Designing an antibody Fv against a DRBM domain-containing protein

The target is the DRBM domain-containing protein from Fibularhizoctonia psychrophila.

Target sequence: MPSACQDLHNYFQAIYRNSSVLTISVQEVARCVWRADVYVYGSLYAQATGPTAHAAKEEAAWRALVQHRGN

Starting Fv, with its heavy chain (HC) and light chain (LC) each numbered sequentially: VH: EVQLVESGPGLVQPSQSLSITCTVSGFTLTNPYDHWVRQSPGKGLEWLGVISSDGTTYYNAAFISRLSITKDNSKSQVFFKMNSLQPNDTAVYYCDRDFLLRPEEIYWGQGTLVTVSA VL: DVLMTQSPLSLPVSLGDQASISCRSSQTVLDSNGNNYLEWYLQKPGQSPKLLIYKGSNRAYGVPDRFSGSGSGTDFTLKISRVEAEDLGVYYCFQSLHSPPTFGGGTKLEIK

Predicted structure:
Amino acid sequence: MPSACQDLHNYFQAIYRNSSVLTISVQEVARCVWRADVYVYGSLYAQATGPTAHAAKEEAAWRALVQHRGN
Amino acid sequence: EVQLVESGPGLVQPSQSLSITCTVSGFTLTNPYDHWVRQSPGKGLEWLGVISSDGTTYYNAAFISRLSITKDNSKSQVFFKMNSLQPNDTAVYYCDRDFLLRPEEIYWGQGTLVTVSA
Amino acid sequence: DVLMTQSPLSLPVSLGDQASISCRSSQTVLDSNGNNYLEWYLQKPGQSPKLLIYKGSNRAYGVPDRFSGSGSGTDFTLKISRVEAEDLGVYYCFQSLHSPPTFGGGTKLEIK
């Protein structure tokens, strides 16, 4: 399965020729519950939770893609 | 101050379902996460799953096919249901609670023994 | 699943002794941000577990400073500088970086 994080990076690189403005952070918010935040130019763009850091990041990235592409 | 009390059936017949209620009392912070853990002589302590205040759940993959965690915030109760019990599911079952970004504080119930007859 | 191996299984002590308990994980519990997702719990006889240490080395609320956690990655130690009677029971380590989160098998601290 393609990675939503990789797709988001590629999307910013393709359209803006700059993926460095994209930051994805992750934090354990409670035991076994992780939250990921997607920032674009320092502003929060999307967030999600998951049972692992990887799962949370992938879901947050997917939400960011849907939001940005879907207008 | 925060108190959790598990209430369960005690004895369960093989192949039957287990239902346990965790009742929470006392002052509690917003954004609780309620976990279920069991303890048995054969496998020790096992984490089973978690439910957040908004109802989002994550389960231990080994139990996901037969486990359901739900809650009723208006009654301050969390519900644990596990299907198809066998004798090796005999354990003390605990609920415990932590809170958003407060890793220093966890509250545990006293546990309830569930015995699955042979 | 990540296996958490504790040693020793049983640790007999005299009151006032220093005690040292080891926990080793089959995979690192250190993330790229430098956090160790490792907790220590004490279960006294007839009671539920209680949190002592979180993130490898931080004492939980109300835990005396005679308890200290150290280590990183796969190798962790819990130390008790002067054992008191209230410290007796079974100690468990726990990791939450990998799903499912897993407990160690326990170390029983008991009087010689």

All structures and outcomes here are computed predictions, untested by experiment.

1. Problem: HC H35, in CDR-H1, lies against target R31 and hydrogen bonds to it. What does HC H35Y do? Solution: Predicted affinity decreases sharply, and the starting design remains the baseline. The mutant cannot be placed reliably on the target, so its contacts are unknown. The larger ring may crowd the space that R31 occupies.

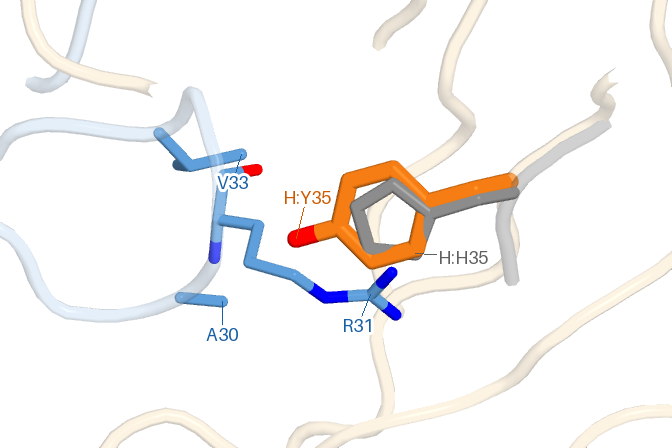
HC H35Y overlaid on the baseline pose, with the old side chain in gray, the new one in orange and target A30, R31 and V33 in blue. Throughout, dashed lines are the polar contacts of just the one model drawn; a bond that most other predictions lack is treated as absent in the text.

2. Problem: HC Y33, also in CDR-H1, rests on target A30 and V33. How does HC Y33K fare? Solution: Predicted binding is greatly reduced, and no dependable bound structure emerges. A flexible, charged lysine is probably a poor substitute for an aromatic ring over these small nonpolar residues.

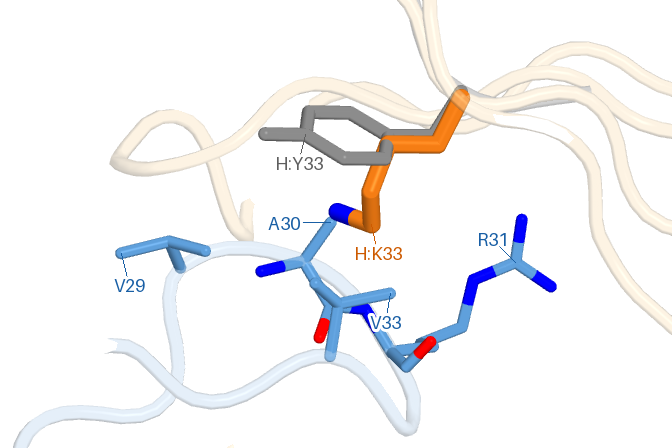
HC Y33K overlaid on the baseline pose, with target V29, A30, R31 and V33.

3. Problem: HC Y33S changes the same tyrosine, while LC F94V changes a CDR-L3 ring that touches target R31. What follows from the pair? Solution: The mutant is expected to reduce affinity severely, and its binding position is uncertain. Losing both rings plausibly strips away packing surface, though neither replacement can be blamed alone.

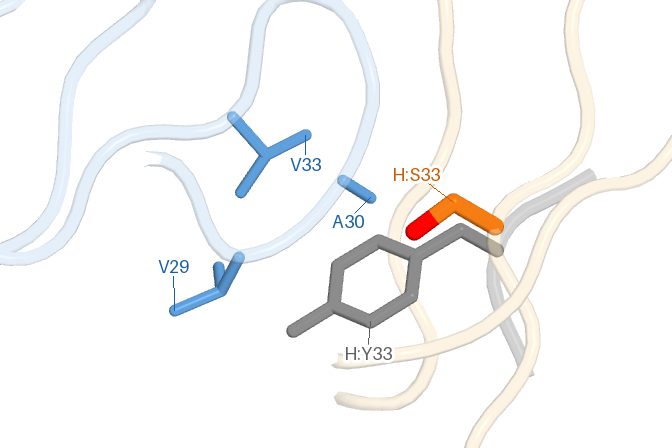
HC Y33S with target V29, A30 and V33.

4. Problem: HC D98, in CDR-H3, meets target R31 through packing, a salt bridge and a hydrogen bond to its backbone. LC L97, in CDR-L3, leans on target W34. What happens with HC D98E and LC L97N? Solution: Predicted affinity increases, and this mutant becomes the baseline. HC E98 keeps the links to R31 and also reaches target A30, whereas LC N97 only grazes W34. LC Y41 gains a hydrogen bond to R31, and LC S96 now packs against that arginine. The longer acid may seat R31 better between the chains, but the effects of the two replacements cannot be separated.

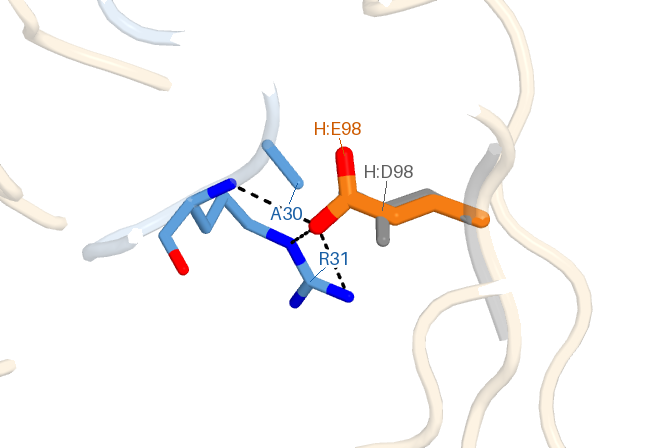
HC D98E with target A30 and R31.

5. Problem: LC P101, in CDR-L3, sits against target C32. What is the effect of LC P101G? Solution: Predicted binding is improved, and the glycine joins the baseline. It hardly touches C32 itself, but LC F94 and LC S96 now both do. Removing the rigid proline ring may let the loop settle more closely around the cysteine.

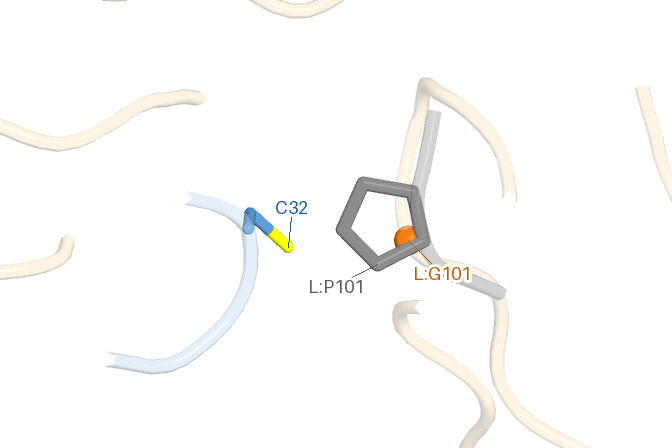
LC P101G with target C32.

6. Problem: HC E98 touches target A30 and engages both the charge and the backbone of target R31. How does HC E98G compare? Solution: Predicted affinity decreases steeply, so the glutamate stays. Glycine makes no lasting contact with the target. HC H35 picks up a hydrogen bond to R31, which apparently cannot make up for the lost salt bridge, backbone bond and packing.

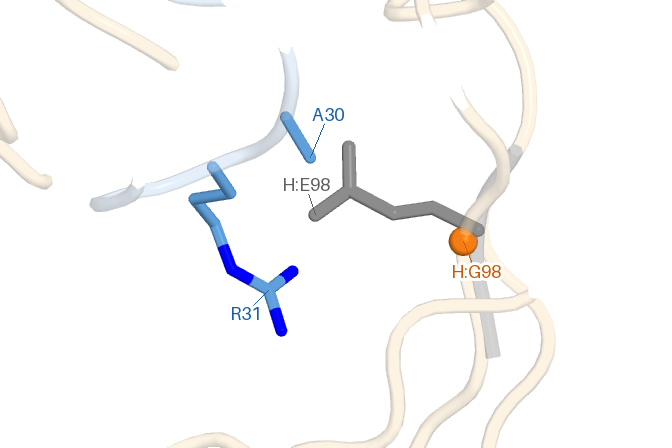
HC E98G with target A30 and R31.

7. Problem: HC Y58, in CDR-H2, covers target V33, T49, G50 and P51, with hydrogen bonds to the T49 side chain and the T49 and G50 backbone. What does HC Y58L do? Solution: Predicted binding is essentially unchanged, and the baseline stands. Leucine gives up the hydrogen bonds but still touches V33, G50 and P51, while LC S99 gains contact with P51. Nonpolar coverage seems sufficient on this patch.

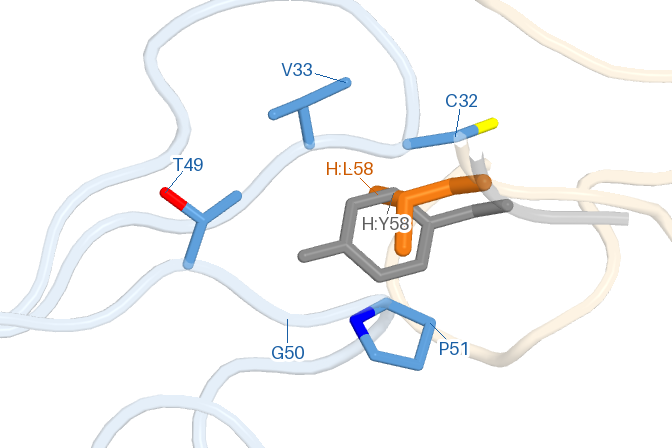
HC Y58L with target C32, V33, T49, G50 and P51.

8. Problem: HC E98V replaces an acid paired with target R31, and LC E39Q replaces a CDR-L1 acid lying against the same arginine. What is the result? Solution: Predicted binding is much reduced, and neither replacement is kept. HC V98 retains only the contact with target A30, LC Q39 still touches R31, and HC H35 gains a hydrogen bond to the R31 backbone. Lost negative charge around the arginine is the likely cause, consistent with mutant 6, although the share due to LC E39Q is unknown.

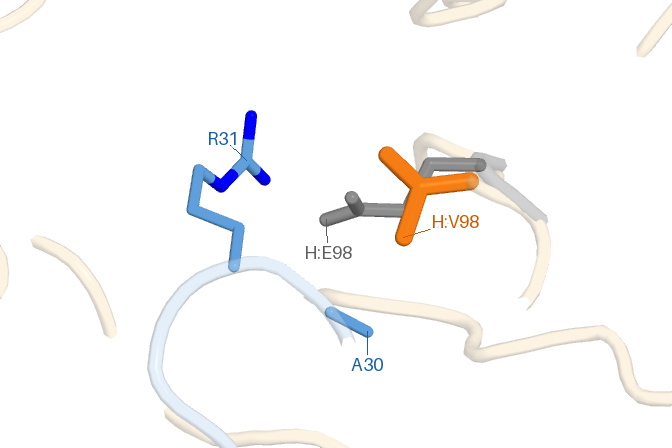
HC E98V with target A30 and R31.

9. Problem: HC L100, in CDR-H3, contacts target V29, and LC Y37, in CDR-L1, lies over target E28 and W34. What comes of HC L100F with LC Y37W? Solution: Predicted affinity stays about level, so the baseline is retained. Both larger side chains keep their partners, and LC W37 adds a hydrogen bond to E28. Elsewhere, LC D31 gains contact with W34 while LC F94 loses target C32. These gains and losses may cancel.

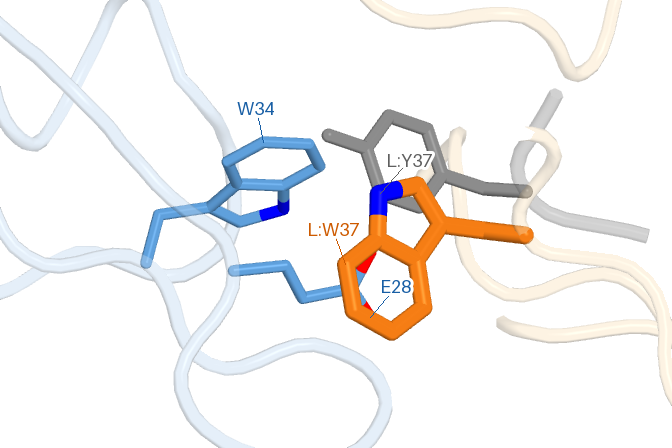
LC Y37W with target E28 and W34.

10. Problem: HC F99, in CDR-H3, only brushes target V29. How does HC F99Y fare? Solution: Predicted binding is practically unchanged, and the replacement is not adopted. Tyrosine is just as marginal a neighbor of V29, so its hydroxyl probably has little to engage on the target.

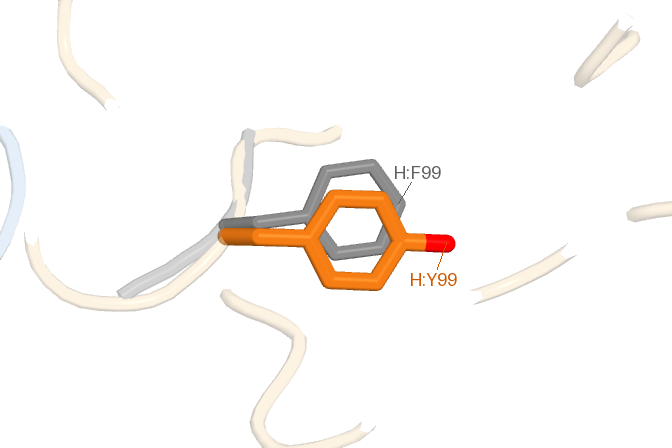
HC F99Y, with no target residue near enough to draw.

11. Problem: HC F99M alters that same position beside target V29, and LC F94L alters the ring now touching target R31 and C32. What do they do together? Solution: The pair is expected to reduce affinity and is set aside. HC M99 still only skims V29, while LC L94 loses C32 and scarcely reaches R31. The lost LC packing is the likelier explanation, but the methionine could also contribute.

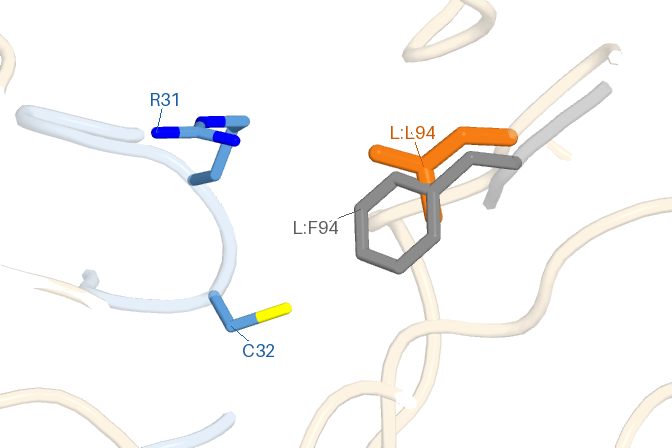
LC F94L with target R31 and C32.

12. Problem: HC L100 and HC L101 of CDR-H3 both touch target V29, and the latter forms a backbone-to-backbone hydrogen bond with it. What happens with HC L100T and HC L101I? Solution: Predicted affinity is about the same, and the leucines remain. HC I101 has no persistent target contact, and LC S96 loses its hydrogen bond to target E28. However, HC T100 both touches V29 and hydrogen bonds to its backbone, which may compensate.

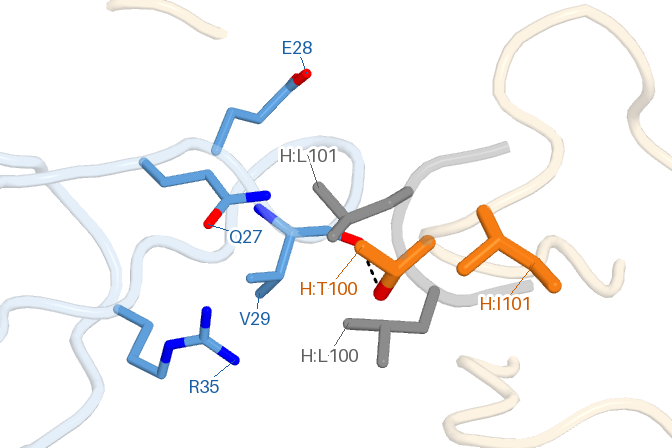
HC L100T and HC L101I with target Q27, E28, V29 and R35.

13. Problem: In CDR-L1, LC D31 lightly touches target W34, and LC N33 hydrogen bonds to the backbone of target V26. What is the effect of LC D31M with LC N33I? Solution: The pair leaves predicted binding roughly unchanged and is not carried forward. LC M31 settles against target W34 and A53, while LC I33 makes no consistent contact. New nonpolar packing may offset the lost bond, or both may matter little.

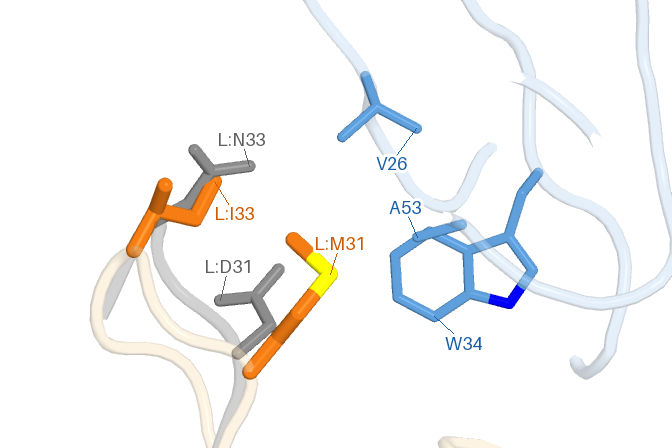
LC D31M and LC N33I with target V26, W34 and A53.

14. Problem: HC E98P replaces the glutamate at target A30 and R31, and LC Y37H replaces the tyrosine over target E28 and W34. How does this mutant compare? Solution: There is a large decrease in predicted affinity, and the baseline holds. No trustworthy pose is available to explain it. Proline removes the charge and may distort CDR-H3, which fits the other losses of this acid, though the histidine could add to the damage.

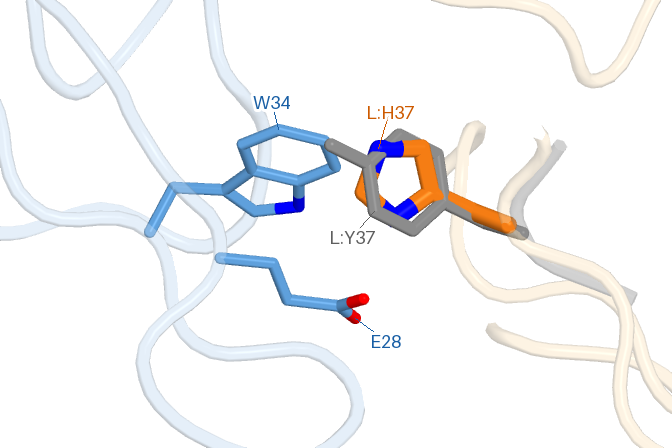
LC Y37H with target E28 and W34.

15. Problem: HC Y58 hydrogen bonds to target T49 and G50 while also covering V33 and P51. What does HC Y58F, which removes just the hydroxyl, do? Solution: Predicted binding is effectively unchanged, and tyrosine is kept. Phenylalanine preserves the packing without the hydrogen bonds. Together with mutant 7, this suggests that those bonds add little, perhaps because water satisfies the same groups about as well.

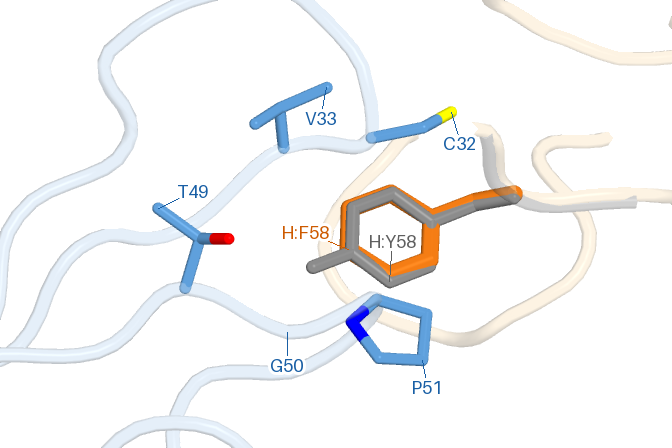
HC Y58F with target C32, V33, T49, G50 and P51.

16. Problem: LC N33 hydrogen bonds to the backbone of target V26. What follows from LC N33H alone? Solution: Predicted affinity shows no clear change, leaving the baseline in place. Histidine forms no stable target contact, so the bond to V26 appears dispensable, in agreement with mutant 13.

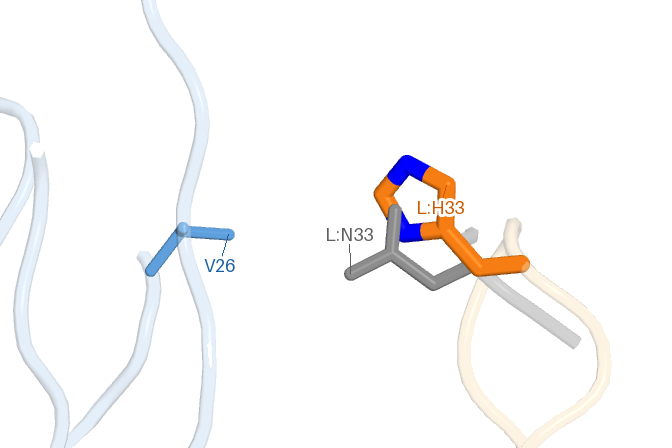
LC N33H with target V26.

The best design overall is mutant 5, which carries HC D98E, LC L97N and LC P101G. Its predicted binding is improved over the start, and its interface is modelled with moderate confidence.

Final sequence: VH: EVQLVESGPGLVQPSQSLSITCTVSGFTLTNPYDHWVRQSPGKGLEWLGVISSDGTTYYNAAFISRLSITKDNSKSQVFFKMNSLQPNDTAVYYCDREFLLRPEEIYWGQGTLVTVSA VL: DVLMTQSPLSLPVSLGDQASISCRSSQTVLDSNGNNYLEWYLQKPGQSPKLLIYKGSNRAYGVPDRFSGSGSGTDFTLKISRVEAEDLGVYYCFQSNHSPGTFGGGTKLEIK

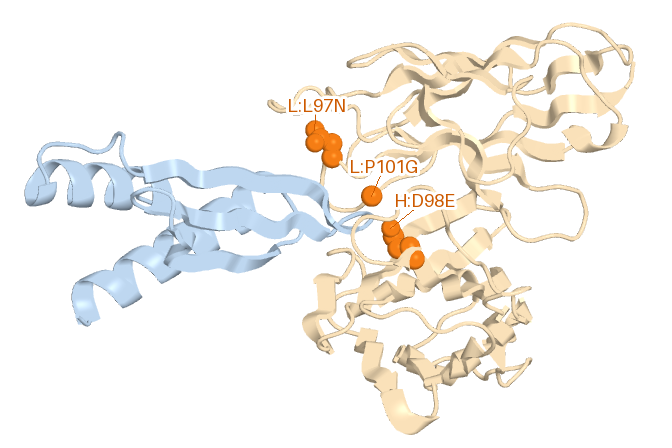
The whole final complex, with the target in pale blue, the binder in pale orange and the replacements HC D98E, LC L97N and LC P101G as orange spheres.

Above all, the predictions favor an acidic, closely packed pocket for the target loop residue R31. HC D96 and HC E98 supply salt bridges, LC Y41 supplies a hydrogen bond, and HC H35, HC I106, LC E39, LC F94 and LC S96 line the walls. Beside this pocket, they favor tyrosine at HC 33 over target A30 and V33, glycine at LC 101 near target C32, and probably phenylalanine at LC 94.

The surrounding positions look more permissive. Tyrosine, phenylalanine and leucine all serve at HC 58, where packing seems to matter more than hydrogen bonding. LC 33 accepts histidine, and HC 100, HC 101, LC 31 and LC 37 tolerate certain paired replacements without a predicted gain. The changes to avoid are tyrosine at HC 35, lysine at HC 33, probably a smaller aliphatic side chain at LC 94, and loss of the acid at HC 98, which accompanies a large fall in predicted affinity every time it is tried.